# Side-chain swaps in a nanobody against an asterid SCP domain-containing protein

The surface this nanobody covered, on an SCP domain-containing protein from asterids, consisted mainly of a helix rich in aromatic residues and a neighbouring loop that mixed phenylalanines with charged side chains. Nothing was measured in a lab: the structures were predicted, and every effect was judged by computation.

Target sequence: MELPLTWDSNLENYAKWWASQRREDCRLRHSFPEGDFKLGENIYWGSGNTWTPTEAVNAWADEQKYYDYASNSCVEGQLCGHYTQIVWKSTRRVGCARVICDSGDVFMTCNYDPPGNYIGEKPY

Starting nanobody: QVQLQESGGGLVQPGGSLRLSCAASGSTFSNVAMGWYRQTPGNQRELVATIAPFGFTRYADSLKGRFTISRENAENTVYLQMNSLKPEDTAIYYCKYVRLVGGDDFVAYWGQGTQVTVSS

Structure prediction before any mutation:
């Protein structure tokens, strides 16, 4: 990890707010997806209430195995965007939160600033 | 229904300052994003600044720190402090209010606009 992210309490508070909005439905949905208001955002849903935030972060980071840097592309049928946001060249700060939903499942979100994943740019 | 009231526009000399206000009524402010946009004749509205819940701000690159957006949730008001104004900042400035309804839908409202004119 060449560019460490700094934990930001304001991003954490934003993440707490968004997670609380998902408590009733636990749907895997991004906050404010319109471009003018967006932050970088990784979201995760886990069945049952025993998995950890570390497991979510590892799942996101493991997308690296599907990412091809030379073509800036992802293996068909897979996701790479969580990984590329985590390692995004200009991103400096992160904050995360999770909620146990009414269903008993867990919703987790992390927000990143400055945002990454601009179309047509490589993460590093 | 949200009503937006912009104020603070006017005529100012180059290098001067103005503070725009946008007061929202009819809704709580806590889960609301707000922004300022501007429009010159013949062009689309362009982003000036946004402020998300919990105070995350974003600015158009061209403003280079001359403008500051802030919010006062107790007053349901967002502000745009504009310093070092230039003639090219002349435009109608619009407030935009975006809220999440029902945890699922974004609903946007626009104010009527306030004129800012920068000329000697």
């Amino acid at each position: 990890m060449e560019l460490p992210l700094t934990w930001d309490s304001n991003l954490e508070n934003y993440a707490k707010w968004w997670a609380s909005q998902r408590r009733e439905d636990c749907r895997l949905r991004h906050s404010f997806p319109e471009g003018d208001f967006k932050l970088g955002e990784n979201i995760y849903w886990g069945s049952g209430n025993t998995w950890t935030p570390t497991e979510a972060v590892n799942a996101w980071a493991d997308e690296q195995k599907y990412y091809d840097y030379a073509s800036n592309s992802c293996v068909e049928g897979q996701l790479c965007g969580h990984y590329t946001q985590i390692v995004w060249k200009s991103t400096r700060r992160v904050g995360c939160a999770r909620v146990i939903c009414d269903s008993g499942d867990v919703f987790m979100t992390c927000n990143y600033d400055p945002p990454g994943n601009y179309i047509g740019e490589k993460p590093y | 229904q949200v009503q937006l009231q912009e104020s603070g526009g006017g005529l100012v000399q180059p290098g001067g300052s103005l503070r725009l206000s946008c007061a929202a009524s009819g809704s709580t402010f806590s889960n609301v994003a707000m922004g300022w946009y501007r429009q010159t004749p013949g062009n689309q509205r362009e982003l000036v600044a946004t402020i998300a819940p919990f105070g995350f701000t974003r600015y158009a690159d061209s403003l280079k720190g001359r403008f500051t957006i802030s919010r006062e949730n107790a007053e349901n008001t967002v502000y745009l402090q504009m310093n070092s104004l230039k003639p090219e900042d002349t435009a109608i400035y619009y407030c935009k209010y975006v809220r999440l309804v029902g945890g699922d839908d974004f609903v946007a409202y626009w104010g009527q606009g306030t004129q800012v004119t920068v000329s000697s």

Residues are numbered sequentially along each chain, without an antibody numbering scheme.

In the starting model, the binder's CDR2 lay against target helix residues N10, L11, N13, Y14 and W17. CDR3 reached target W18, Q21 and R22 and the loop from R29 to F37, while binder framework residues Y37 and L47 met target D36.

## 1. A52L and F106W

The first candidate combined A52L with F106W and ranked far better than the start. In CDR2, A52 had only grazed target Y14, whereas leucine reached Y14, F37 and L39, apparently filling a hydrophobic space between helix and loop. In CDR3, tryptophan covered target S31, F32 and P33, as phenylalanine had. The new contacts suggested a role for leucine, but the swaps were not tested separately. Both entered the running best.

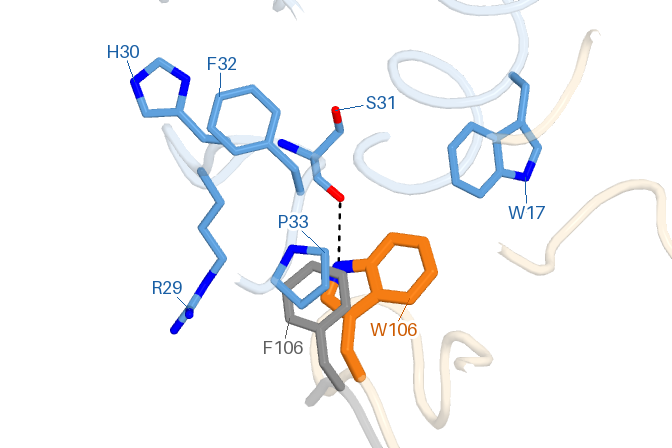
F106W, with the old side chain in gray, the new one in orange, and target residues including S31, F32 and P33 in blue. Dashes in these pictures mark polar contacts in a single prediction; a bond that most other predictions lack is treated as absent in the text.

## 2. F56I

F56I scored above the running best. This CDR2 phenylalanine had touched target N10, L11, Y14, L39 and D113, and isoleucine kept all but D113. Binder T50 also stopped resting against target D36. A compact, branched side chain may have fitted the site more comfortably, although the contacts alone did not explain the gain. The swap was carried forward.

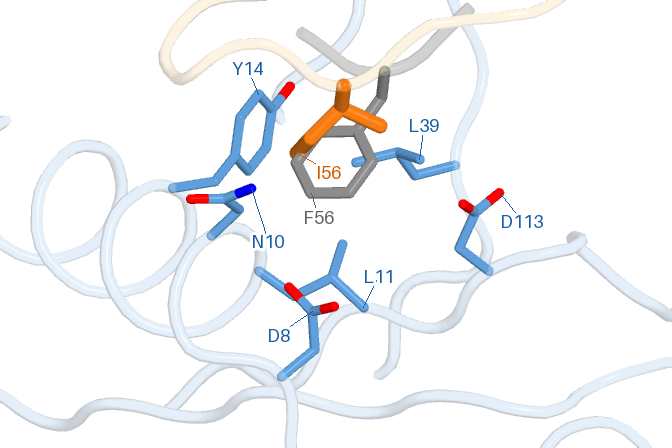
F56I beside target N10, L11, Y14, L39 and D113.

## 3. R58S

The swap R58S was predicted to be neutral. In CDR2, arginine had hydrogen-bonded to the target K38 backbone, formed a salt bridge with D113 and leaned on P115. Serine made no lasting contact, and binder K96 lost its salt bridge to target E34.

Gains elsewhere may have compensated: binder P53 met target W17, binder D104 paired with target R22, and binder W106 bonded to the target S31 backbone. The running best kept R58.

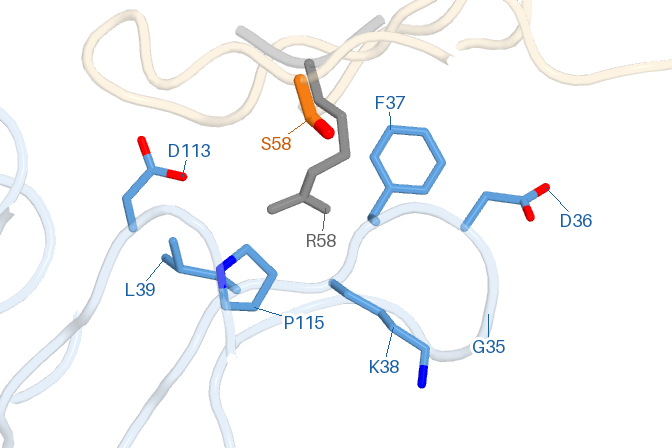
R58S near target K38, D113 and P115.

## 4. L52N

With L52N, the candidate ranked far worse. Leucine had nestled against target Y14, F37 and L39, but asparagine only brushed Y14, and neighbouring binder P53 lost its contact with that tyrosine. Since the two side chains are similar in size, the likely problem was a polar amide in a greasy pocket, shedding water without finding hydrogen-bond partners. L52 stayed.

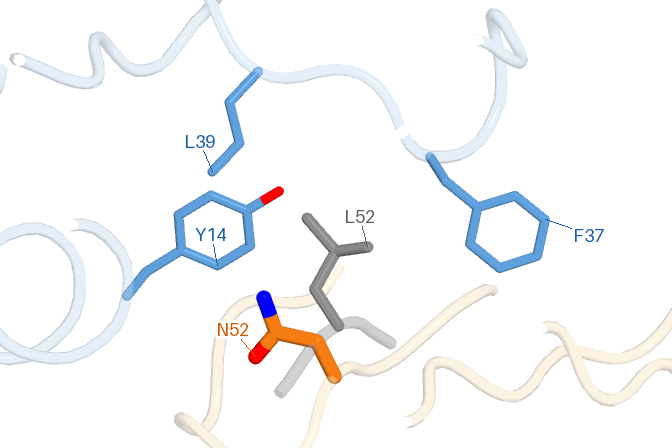
L52N among target Y14, F37 and L39.

## 5. L52N and R58Y

Pairing L52N with R58Y scored far below the running best. The modelled placement was too uncertain to say what replaced leucine's hydrophobic contacts or arginine's links to target K38, D113 and P115. L52N had already caused a large drop alone, so the effect of tyrosine remained unknown. Neither swap was kept.

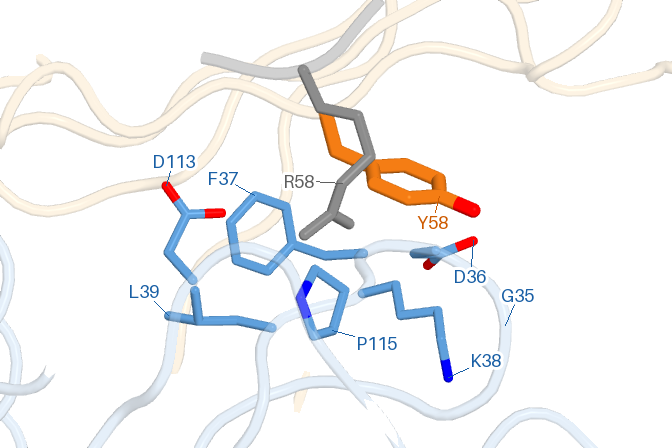
R58Y with target K38, D113 and P115.

## 6. N31D and G103S

N31D together with G103S left the ranking about level. In CDR1, aspartate lay against target W17 just as asparagine had. In CDR3, serine preserved glycine's backbone hydrogen bond to target R22 and added a side-chain bond to it, while binder D104 settled against target R29. Surface hydrogen bonds compete with water, which could explain the lack of benefit. The running best was unchanged.

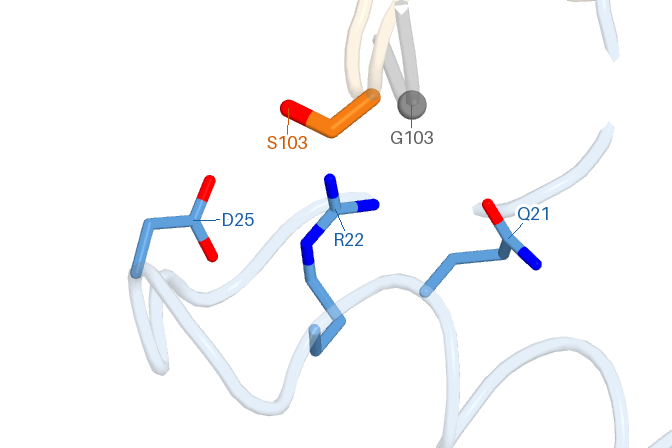
G103S beside target Q21, R22 and D25.

## 7. F54L

F54L was predicted to be deleterious. At this CDR2 position, leucine still touched target N13, Y14 and W17. Around that tryptophan, binder P53 gained a contact and binder N31 traded packing for a hydrogen bond, while binder K96 lost its salt bridge to target E34. A flat ring probably matched the helix's aromatic face better than a smaller aliphatic group did, even with the same neighbours. F54 was retained.

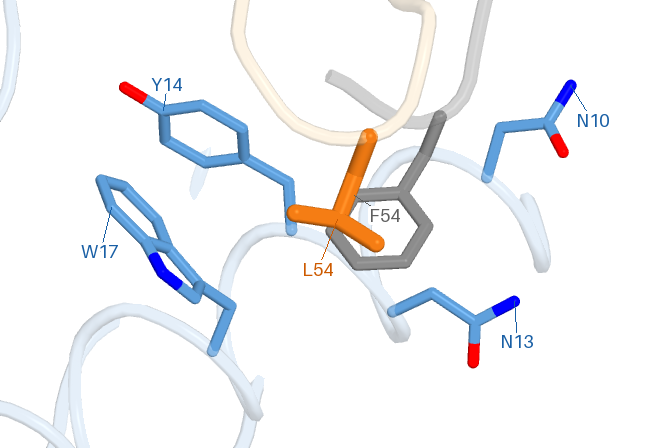
F54L against target N13, Y14 and W17.

## 8. R58Q and L100K

The candidate carrying R58Q and L100K ranked worse. Glutamine replaced arginine's contacts with just a hydrogen bond to target D113. In CDR3, L100 had rested on target W18 and Q21, while lysine kept only W18 and brought a positive charge near R22. Binder G103 lost its bond to that arginine, and binder L52 lost target Y14.

Because removing R58 had been tolerated earlier, repulsion at K100 was a plausible cause, though it was not isolated. Both swaps were dropped.

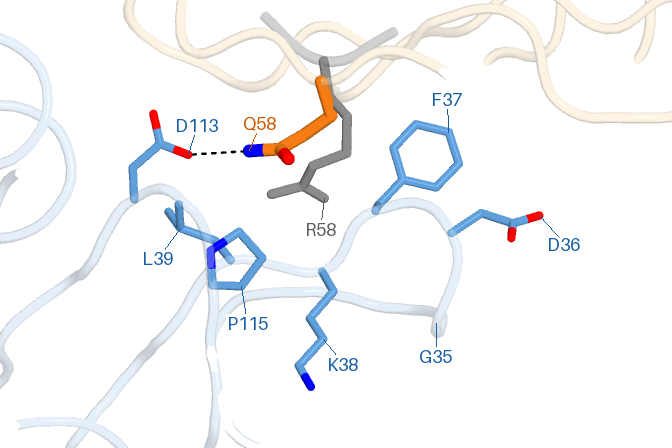
R58Q near target K38, D113 and P115.

## 9. T28N and N31E

T28N and N31E, both in CDR1, together scored above the running best. Position 28 had no stable contact with the target before or after, and glutamate at 31 lay on target W17 as asparagine had. The only gain was that binder T50 again rested against target D36, so the contacts offered little explanation. Both swaps joined the running best.

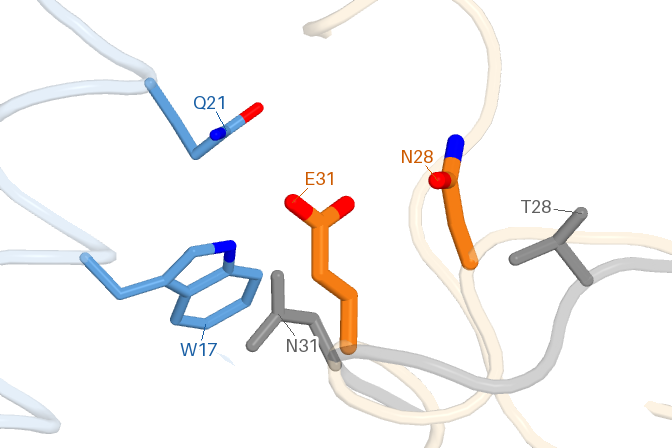
N31E and T28N, shown with target W17 and Q21.

## 10. T57A

T57A ranked about the same as the running best. Although this CDR2 position sat between interface residues, neither threonine nor alanine engaged the target consistently, which probably explained the indifference. T57 remained.

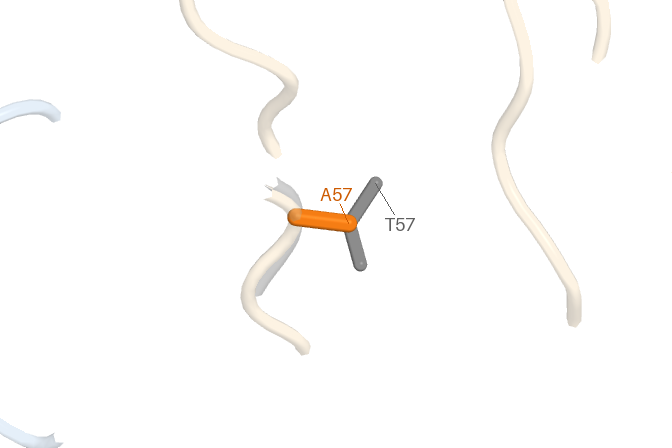
T57A, with no target residue near enough to be drawn.

## 11. I56V and D104E

Combining I56V with D104E was predicted to be deleterious. Valine, a carbon smaller than isoleucine, held target N10 and L11 but no longer reached Y14 or L39. In CDR3, D104 had lain against target R29 and formed a salt bridge with it. The longer glutamate made only a backbone hydrogen bond to R29 and approached the negatively charged target D25. Either conservative-looking swap could have accounted for the drop, and neither was kept.

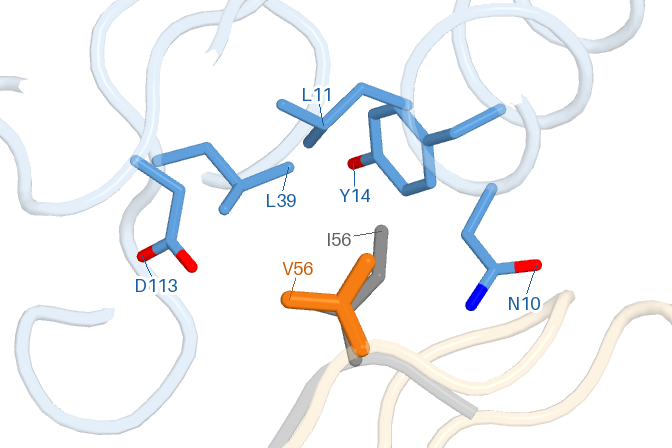
I56V beside target N10, L11, Y14 and L39.

## 12. T50I and F54V

T50I plus F54V ranked far worse. In CDR2, T50 had touched target D36 and F37 and hydrogen-bonded to the D36 backbone. Isoleucine, lacking a hydroxyl, kept only F37. Valine at 54 retained target N13 and Y14 and picked up N10, but lost W17. Both the missing hydrogen bond and the missing ring may have contributed, and the candidate was set aside.

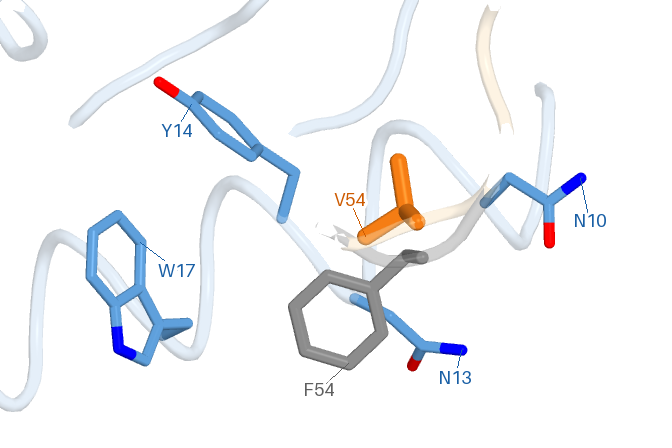
F54V with target N10, N13, Y14 and W17.

## 13. G35Q and I56L

With G35Q and I56L, the design scored far below the running best. Leucine at 56 met the same target residues as isoleucine. At the end of CDR1, G35 had scarcely reached target F37, whereas glutamine pressed against it. Meanwhile, binder Y37 lost its hydrogen bond to target D36, and binder Y37 and T50 both stopped packing there. The added bulk may have displaced the target loop, although a cost from leucine's shape could not be excluded. Neither swap went forward.

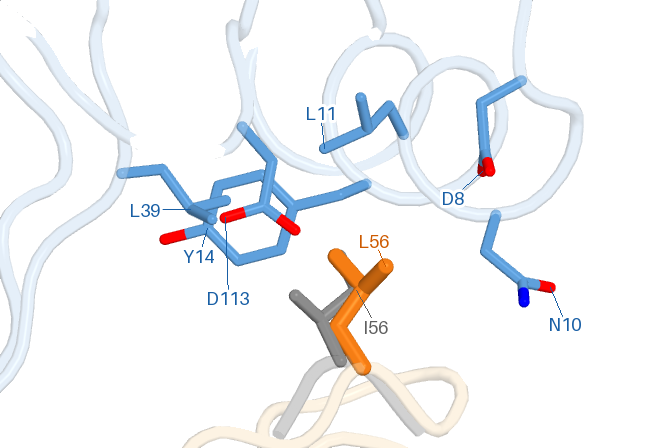
I56L beside target N10, L11, Y14 and L39.

## 14. E31N and W106F

E31N and W106F, each restoring a starting residue, together ranked worse. Position 31 still touched target W17. In the running best, W106 reached target W18 as well as S31, F32 and P33, but phenylalanine covered only those loop residues. Binder L100 also lost target Q21, and binder G103 lost its bond to target R22. The larger ring may have helped seat CDR3 against the helix, though its share was not isolated. E31 and W106 stayed.

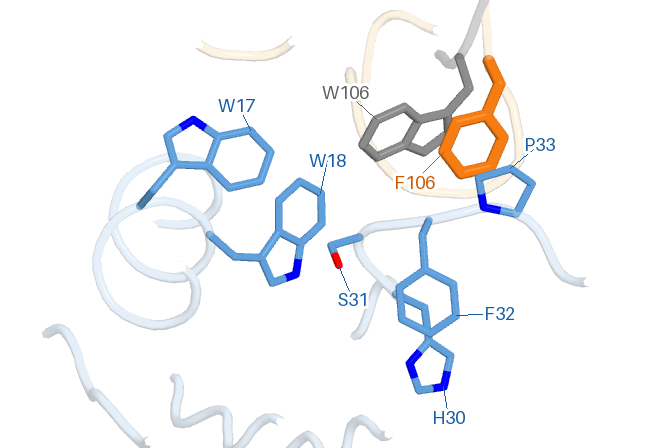
W106F near target W18, S31, F32 and P33.

## 15. F54L and G103D

The pair F54L and G103D was predicted to be strongly deleterious. Leucine again kept target N13, Y14 and W17. Aspartate at 103 exchanged glycine's backbone bond to target R22 for salt bridges with R27 and R29. Binder L100 lost target Q21, while binder P53 and R58 gained contacts with target W17 and Y118, respectively.

The drop exceeded that of F54L alone on an earlier design, suggesting that aspartate drew CDR3 away from the helix at a cost its salt bridges did not repay. The running best stood.

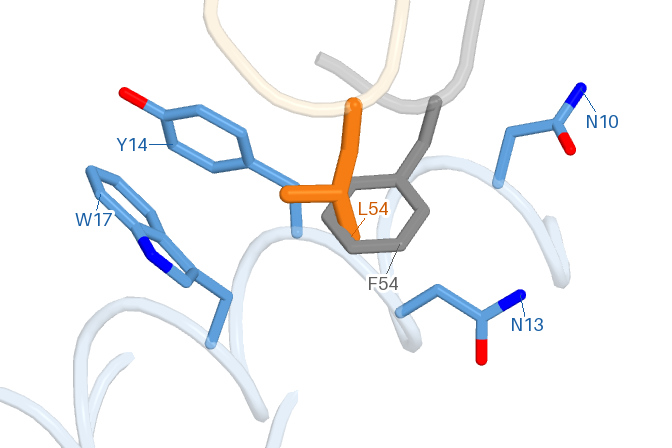
F54L alongside target N10, N13, Y14 and W17.

## 16. L52A and R58N

L52A with R58N scored far below the running best. Alanine gave up leucine's contacts with target Y14, F37 and L39. Asparagine kept the bond to the target K38 backbone but lost P115. Binder I56 also parted from target Y14, and binder K96 from target F37. Given the earlier single swaps at 52 and 58, the emptied pocket was the likelier cause. Neither swap was adopted.

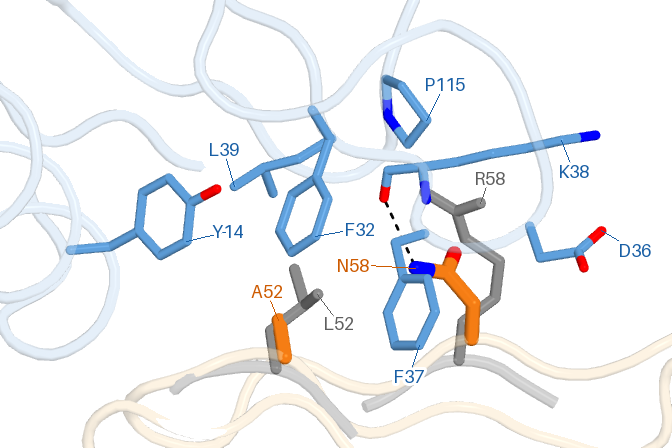
R58N and L52A with target Y14, F37, K38, L39 and P115.

## The overall best and what this target wanted

Candidate 9 finished as the overall best, carrying T28N, N31E, A52L, F56I and F106W. It ranked far better than the start, and its interface was predicted with confidence.

Final nanobody: QVQLQESGGGLVQPGGSLRLSCAASGSNFSEVAMGWYRQTPGNQRELVATILPFGITRYADSLKGRFTISRENAENTVYLQMNSLKPEDTAIYYCKYVRLVGGDDWVAYWGQGTQVTVSS

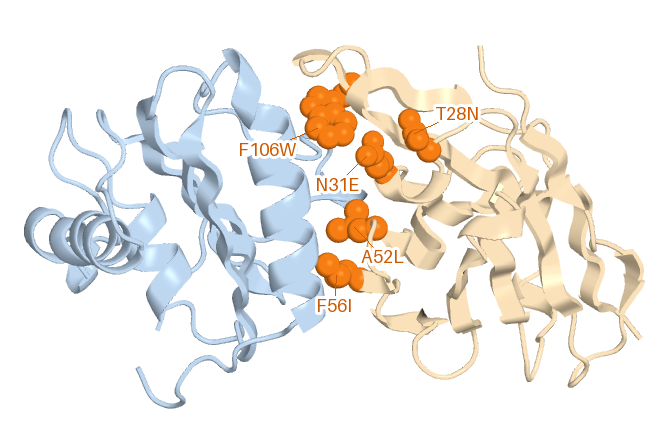
The whole final complex, with the target in pale blue, the binder in pale orange and side chains that differ from the start as orange spheres.

The predictions favored a hydrophobic CDR2 fitted around target Y14. Single swaps supported leucine at binder position 52, reaching target F37 and L39, phenylalanine at 54 beside target W17, and isoleucine at 56 against target N10 and L11.

Evidence from paired swaps was less direct. It favored binder W106 over the target loop, L100 and D104 in CDR3, N28 with E31 in CDR1, and T50 with a small G35 near target D36 and F37. Binder positions 57 and 58 tolerated alanine and serine, respectively.

The changes to avoid were a polar or tiny residue at binder position 52 and loss of the ring at 54, and more tentatively bulk at 35, positive charge at 100 and negative charge at 103. Overall, the predictions rewarded well-fitted nonpolar side chains more reliably than added hydrogen bonds or salt bridges.